The target is conjugal transfer protein TraB from Streptomyces.

Target sequence: MPLTGISQFPRDSLDELDESAREIAGLFIHIATAAAYADRETTGRPGQTDEATQRRVTALTRVAGTVGRALADLGEAVAHAGGLHQVARLPRSSERAKTERSLRTALDDRLDSARRHLHEAGRQLYADTERLTPPRTPRSAQAPSPVPVAPRPATPTATPRTH

Starting binder sequence: NIFSFLEKLIEKVKKSSKTKNKKTTRKVIRKLIKKAKEESKKSGGNKSIKAILFLVQLSVVMLDL

Co-folded model of the target and the binder:
Amino acid sequence: MPLTGISQFPRDSLDELDESAREIAGLFIHIATAAAYADRETTGRPGQTDEATQRRVTALTRVAGTVGRALADLGEAVAHAGGLHQVARLPRSSERAKTERSLRTALDDRLDSARRHLHEAGRQLYADTERLTPPRTPRSAQAPSPVPVAPRPATPTATPRTH
Amino acid sequence: NIFSFLEKLIEKVKKSSKTKNKKTTRKVIRKLIKKAKEESKKSGGNKSIKAILFLVQLSVVMLDL
């Protein structure tokens, strides 16, 4: 069986990973900048803070944090890819092969984690767009439980508001 | 309606990424990211949030390439 991918991580794949990391870093900066500008809008009128604007600032800072975690994962993926490139320069051995498998697993785990964080960021933003859009449907139910319900001393609602 | 148009573009990009040249697909995604960033800066409120959602979705597709 001929050896395919003697370099084990082709140069084009490393370039693509680096490009993706740079794009996600730019995304993080963009979101953090948007949060900062939204926050400055609230300081223009002390004591008259718009709740929708404050929710937007909170949402953007939360999303920036989630994207930042994806970026950290991509940074680790880049490091693992660099390790694969270095190990490919060594003479073949069972130790080299074991190290290569370990680095590939770590790289793939970091890419999977970065994808999960970006999907979570999307879910956070989608939820925020639903909250900021006036309801149109007669169901009024972005599926809150119908909860005037719990005359409970505990936490009663589908959208719990802690005091 | 710019957001309906953008959703259609994301679906086209996802289909293209399965069957087409990855370099070409990445170039299209980068162009869309640039446009969405410009729209995000112009827009306030809910429209800005939707533009950022679009940016995140494009980034996921790009990472899957």

All structures and binding effects described here are inferred by computation rather than observed in experiments.

## Candidate 1: position 64

Predicted binding of the target deteriorates sharply after mutation of binder Asp64 to Gln. Asp64, at the end of the third helix, forms a salt bridge with target Arg115. Glutamine still lies against the arginine but is neutral, so the lost charge pairing probably explains the decline. The starting design remains the incumbent.

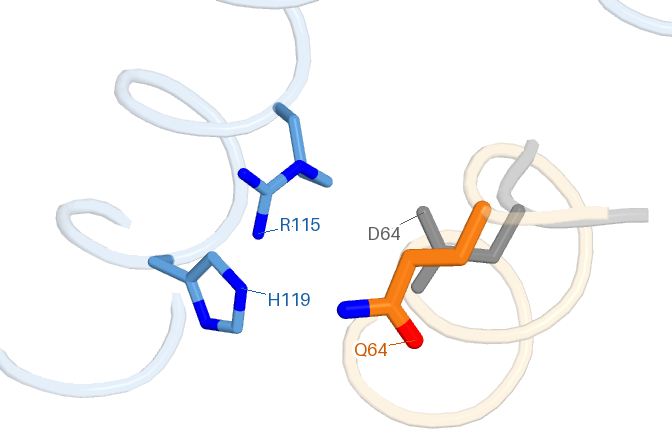
Asp64 to Gln near target Arg115 and His119, with the old side chain gray, the new one orange and target residues blue. Dashes in these pictures mark polar contacts in a single prediction; the discussion ignores those that don't recur across predictions.

## Candidate 2: positions 53, 55 and 64

Modelled binding under the binder mutations Leu53 to Phe, Leu55 to Ile and Asp64 to Met is impaired. Phe53 keeps the leucine's contacts with target Gly122, Leu125 and Tyr126, while Ile55 retains target Leu27 but loses His30. Met64 only grazes target Arg115, and binder Arg26 loses its bonds to target Glu16 and Glu19. Removing the Asp64 salt bridge may again contribute, but the effects cannot be separated. The incumbent stands.

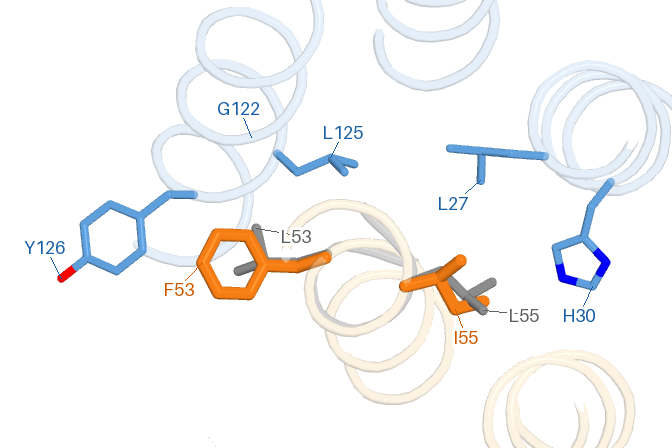
Leu53 to Phe and Leu55 to Ile, with target Leu27, His30, Gly122, Leu125 and Tyr126.

## Candidate 3: positions 41, 53 and 56

After binder Lys41 to Arg, Leu53 to Ile and Val56 to Ile, the binder is expected to hold the target about as tightly as the incumbent does. Arg41 preserves the contact with target His30, and Ile53 keeps Leu125 and Tyr126 but leaves Gly122. The larger Ile56 gives up target Leu125 while reaching Leu27, Leu118 and Gly122. These conservative changes appear mainly to redistribute contacts, and none is carried forward.

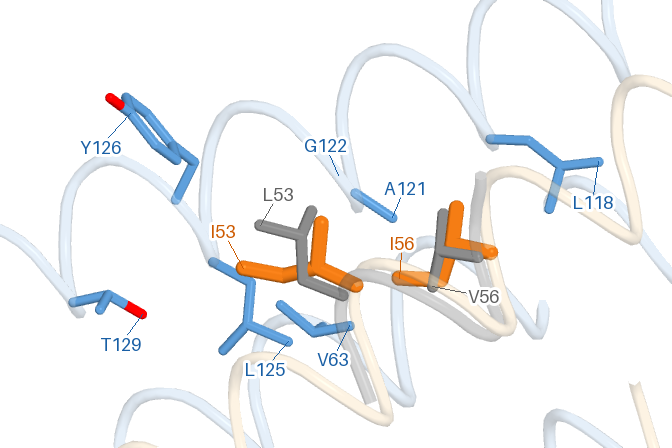
Val56 to Ile and Leu53 to Ile, with target Leu118, Ala121, Gly122, Leu125 and Tyr126.

## Candidate 4: position 50

Computed binding deteriorates greatly after binder Lys50 to Glu. Lys50, early in the third helix, rests against target Thr129, whereas the mutant cannot be placed reliably on the target. Charge reversal may be responsible, although the threonine contact alone does not explain so large an effect. Lys50 is retained.

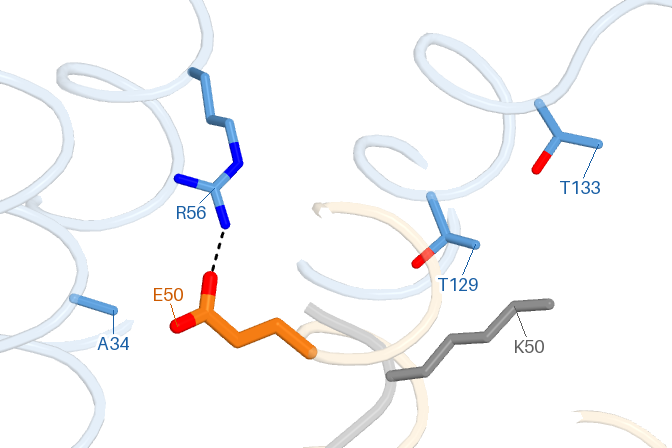
Lys50 to Glu, with target Ala34, Arg56, Thr129 and Thr133.

## Candidate 5: position 63

Predicted binding under binder Leu63 to Phe is improved. Near the end of the third helix, the leucine contacts target Leu74, Ala114 and Arg115. Phenylalanine keeps these and extends to Phe9 and Leu118, suggesting that a ring fills this largely hydrophobic pocket better. Binder Asp64 also gains a hydrogen bond to target His119, and binder Ile49 and Ile52 reach target Leu132 and Leu60, respectively, although binder Arg26 loses Glu16 and Glu19. This candidate becomes the incumbent.

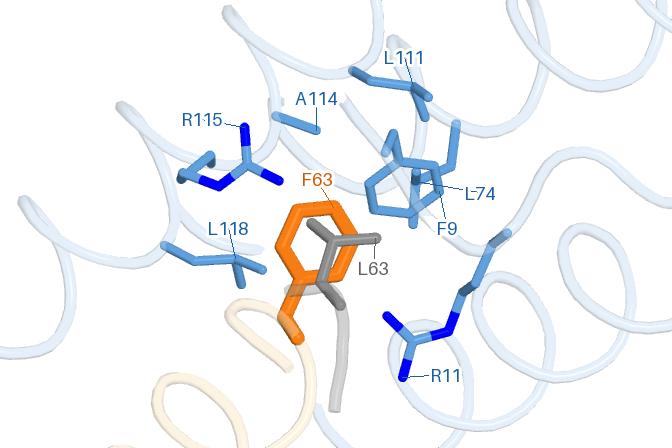
Leu63 to Phe among target Phe9, Leu74, Ala114, Arg115 and Leu118.

## Candidate 6: position 53

With binder Leu53 mutated to Arg, the modelled grip on the target is about as tight as the incumbent's. Both side chains lie against target Leu125, Tyr126 and Thr129. The aliphatic stem of arginine can plausibly substitute for leucine while its charged tip stays solvated. Binder Ile49 gains contact with target Thr129 as binder Lys50 loses it. The mutation is not adopted.

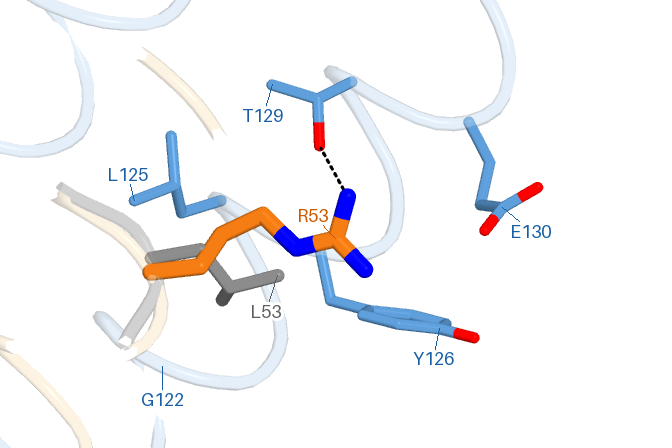
Leu53 to Arg beside target Leu125, Tyr126 and Thr129.

## Candidate 7: position 37

Binding is predicted to deteriorate markedly after binder Lys37 to Val. Both residues contact target His30 from the second helix, but the mutant loses the contact of binder Leu55 with target Leu27 and the hydrogen bond of binder Asp64 to target His119. Valine is short, branched and less suited to a helix, so it may disturb how the binder sits. Lys37 stays.

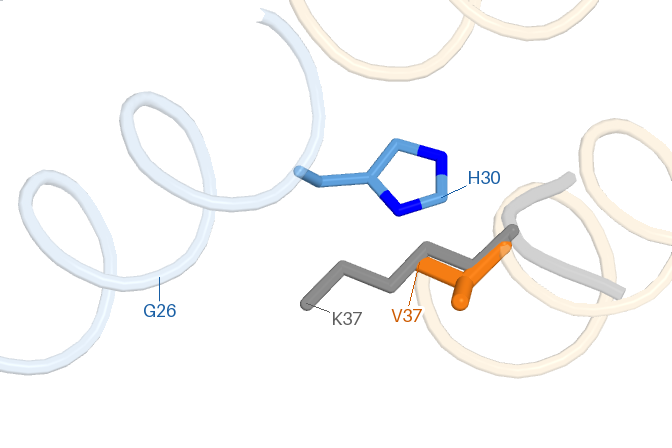
Lys37 to Val near target Gly26 and His30.

## Candidate 8: position 45

Expected binding under binder Gly45 to Asn is severely impaired. Gly45 lies in the loop before the third helix and only brushes target Arg56. The mutant has no dependable binding arrangement. Because little direct contact is at stake, the loop may need the backbone freedom or small size of glycine. The incumbent is unchanged.

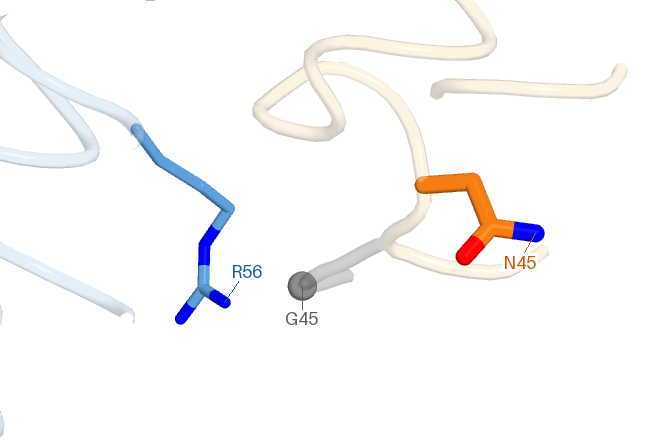
Gly45 to Asn near target Arg56, with the variant laid onto the earlier design's pose.

## Candidate 9: position 56

After binder Val56 to Pro, the binder is predicted to hold the target far more loosely than the incumbent does. Val56 contacts target Ala121 from the middle of the third helix, and with proline the placement of the binder becomes uncertain. Proline lacks a backbone amide hydrogen and probably distorts this helix, which carries most of the interface. Val56 is kept.

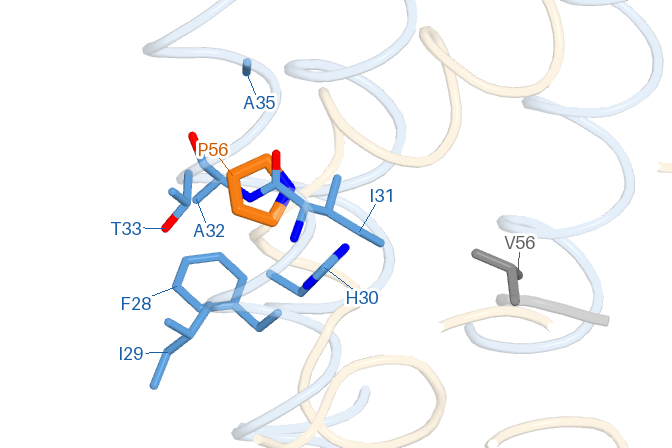
Val56 to Pro, laid onto the earlier design's pose, with target residues including Phe28, His30 and Ile31.

## Candidate 10: positions 47, 53 and 59

Modelled binding deteriorates steeply after binder Lys47 to Asp, Leu53 to Ile and Ser59 to Ala. In the incumbent, Lys47 has no persistent target partner, Leu53 contacts target Leu125, Tyr126 and Thr129, and Ser59 skims target Leu27. No trustworthy complex emerges for the mutant. Ile53 was tolerated in candidate 3, which casts some suspicion on the other mutations, but the contacts identify no cause. All are discarded.

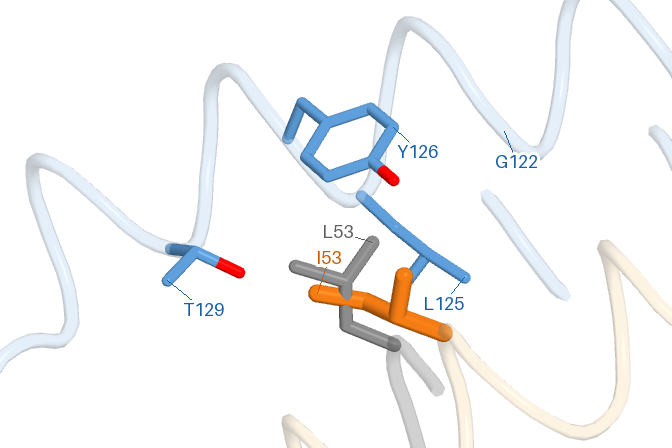
Leu53 to Ile, with target Gly122, Leu125, Tyr126 and Thr129.

## Candidate 11: position 65

Computed binding under binder Leu65 to Tyr is impaired. The C-terminal leucine makes only glancing contact with target Pro10, and tyrosine finds no lasting partner. Binder Arg26 regains its salt bridge with target Glu19, so these small contact changes do not clearly account for the decline. Leu65 remains.

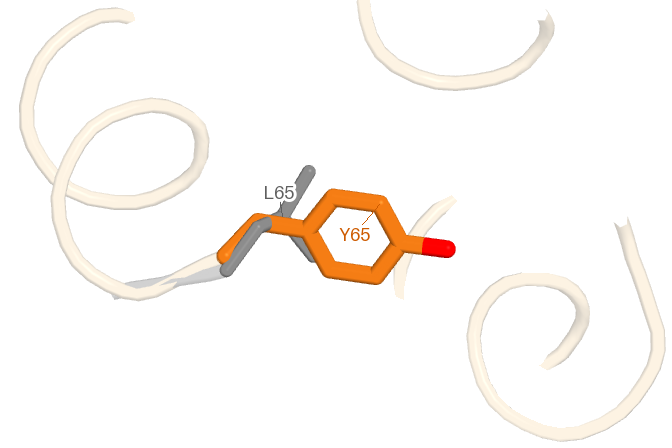
Leu65 to Tyr, with no target residue close enough to be drawn.

## Candidate 12: position 65

With binder Leu65 mutated to Met, the expected hold on the target is looser than the incumbent's. Methionine also loses the faint contact with target Pro10 and makes no steady replacement. Leucine may suit the terminus better than either an aromatic or a flexible side chain, though the contacts offer little explanation. The incumbent stands.

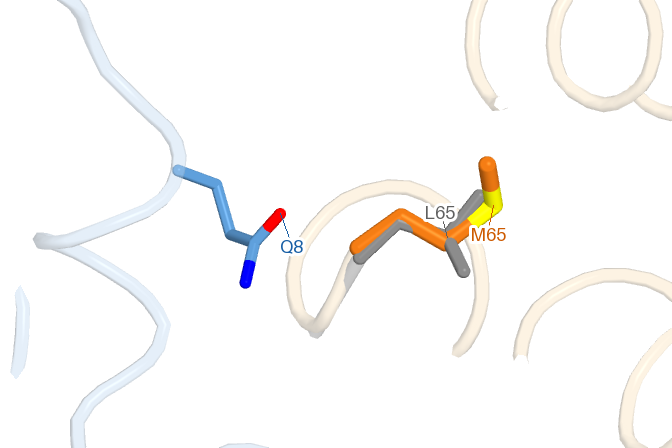
Leu65 to Met near target Gln8.

## Candidate 13: position 60

Predicted binding remains comparable after binder Val60 to Thr. Threonine has nearly the shape of valine and keeps its contacts with target Leu118 and His119, while binder Leu53 picks up target Gly122. This third-helix site seems to tolerate a hydroxyl when shape is conserved. The mutation is not carried forward.

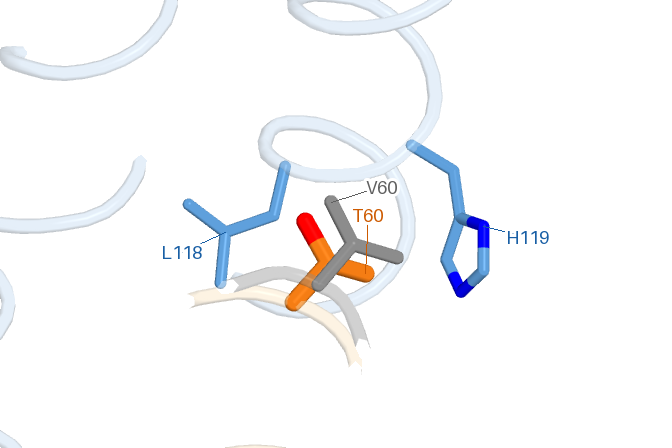
Val60 to Thr against target Leu118 and His119.

## Candidate 14: position 40

Modelled binding under binder Ser40 to Glu is strongly impaired. Either residue hydrogen-bonds to target His30 from the second helix, but the surroundings rearrange. Binder Lys47 gains contact with target His30 and Ala34 as binder Lys41 leaves His30. Binder Asn46 loses its hydrogen bond to the backbone of target Leu132, and binder Ile52 loses target Leu60. The longer, charged side chain may preserve its own bond at its neighbors' expense. Ser40 is retained.

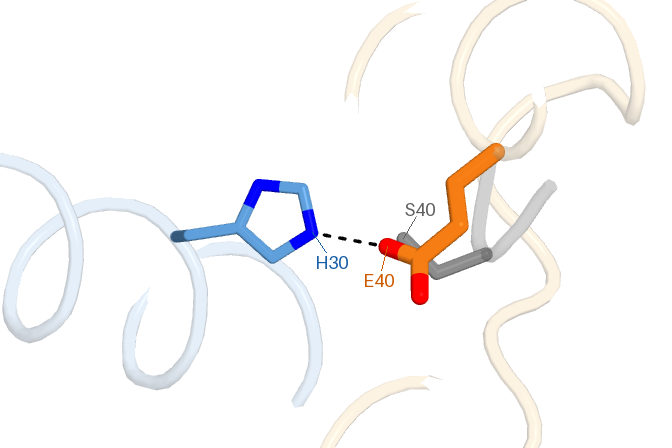
Ser40 to Glu beside target His30.

## Candidate 15: positions 41, 45 and 62

After binder Lys41 to His, Gly45 to Lys and Met62 to Asp, the computed hold on the target is much looser than the incumbent's. The binder shifts, His41 loses target His30, and Lys45 grazes target Glu41 instead of Arg56. Met62 lies against target Glu23, whereas Asp62 scarcely reaches it and may be repelled by its charge. Replacing the loop glycine could also contribute, as in candidate 8, but no mutation is isolated. None is kept.

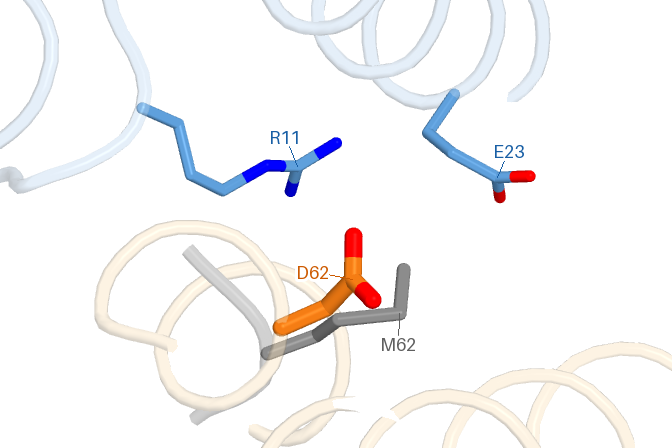
Met62 to Asp near target Arg11 and Glu23.

## Candidate 16: positions 30, 56 and 63

Expected binding deteriorates greatly after binder Arg30 to Trp, Val56 to Ala and Phe63 to Tyr. The mutant has no well-defined position on the target. Tryptophan cannot reproduce the salt bridges of Arg30 with target Glu19 and Glu23, alanine offers less surface to target Ala121, and tyrosine adds a hydroxyl at the pocket around target Leu74. Their individual contributions are unresolved, and the incumbent stands.

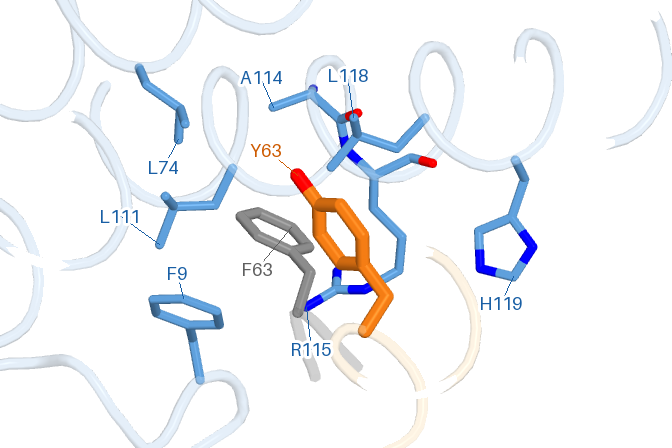
Phe63 to Tyr, laid onto the earlier design's pose, with target Phe9, Leu74, Leu111, Arg115 and Leu118.

## Candidate 17: positions 46, 55 and 63

Predicted binding under binder Asn46 to Asp, Leu55 to Tyr and Phe63 to Tyr is improved. At the start of the third helix, Asp46 replaces hydrogen bonds to target Arg56 and the Leu132 backbone with a salt bridge to Arg56. Tyr55 keeps the contacts with target Leu27 and His30 and adds a hydrogen bond to the Leu27 backbone. Tyr63 gives up target Phe9, Leu74 and Ala114, retains Arg115 and Leu118, and hydrogen-bonds to the Leu111 backbone.

These polar anchors plausibly fix the helix at both ends and in the middle, although none can be credited alone. The result also suggests that Tyr63 by itself does not explain candidate 16. This candidate becomes the incumbent with all three mutations.

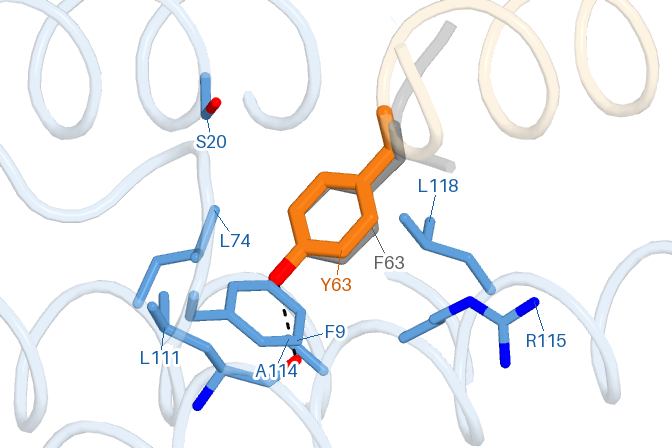
Phe63 to Tyr among target Phe9, Leu74, Leu111, Ala114, Arg115 and Leu118.

## Candidate 18: position 55

After binder Tyr55 to Phe, the binder is predicted to hold the target far more loosely than the incumbent does. The ring still contacts target Leu27 and His30, but the hydrogen bond to the Leu27 backbone disappears. The binder shifts, its Asp46 loses the salt bridge with target Arg56, and its Ile52 loses target Leu60. Since only the hydroxyl is removed, that group appears to help position the whole helix in this design. Tyr55 is retained.

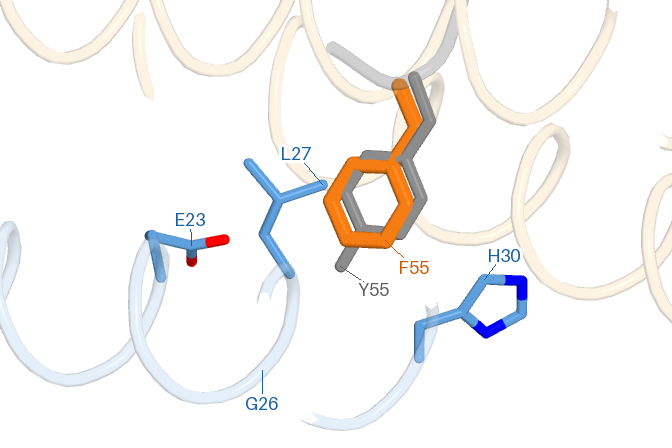
Tyr55 to Phe, with target Glu23, Gly26, Leu27 and His30.

## Final design and target preferences

Candidate 17 is the best design overall, differing from the start by Asn46 to Asp, Leu55 to Tyr and Leu63 to Tyr. Its predicted binding is far better than that of the starting design, and its interface is modelled with confidence.

Final binder sequence: NIFSFLEKLIEKVKKSSKTKNKKTTRKVIRKLIKKAKEESKKSGGDKSIKAILFYVQLSVVMYDL

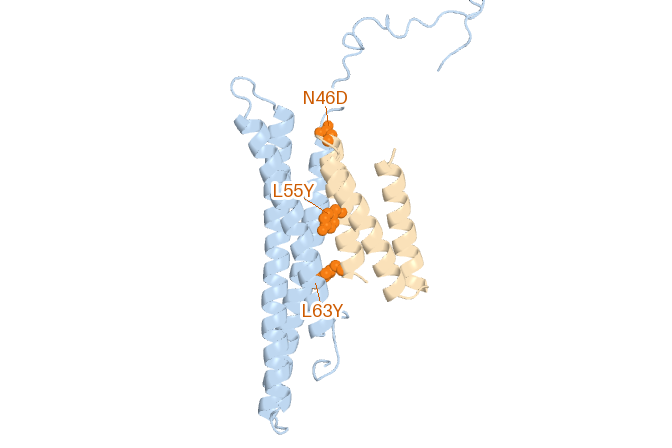
The final complex, with the target pale blue, the binder pale orange and side chains that differ from the start as orange spheres.

The predictions favor an unbroken third helix that lays Ile49, Ile52, Leu53, Val56 and Val60 against a largely hydrophobic target surface including Leu27, Ile31, Leu60, Leu118, Ala121 and Leu125. Binder position 53 also accepts arginine, and position 60 threonine. Position 63 favors an aromatic ring near target Arg115 and Leu118, and position 55 a tyrosine whose hydroxyl reaches the target Leu27 backbone.

Around this core, the favored design pairs complementary charges: binder Asp64 with target Arg115, Asp46 with target Arg56, and Arg30 with target Glu19 and Glu23. Of these, only Asp64 is tested alone. Binder Lys37, Ser40 and Lys41 surround target His30, and Met62 rests against target Glu23.

The predictions argue against neutralizing binder Asp64, removing the Tyr55 hydroxyl, or introducing proline at 56, valine at 37, or glutamate at 40 or 50. They also favor keeping binder Gly45 and Leu65, even though both make little contact with the target.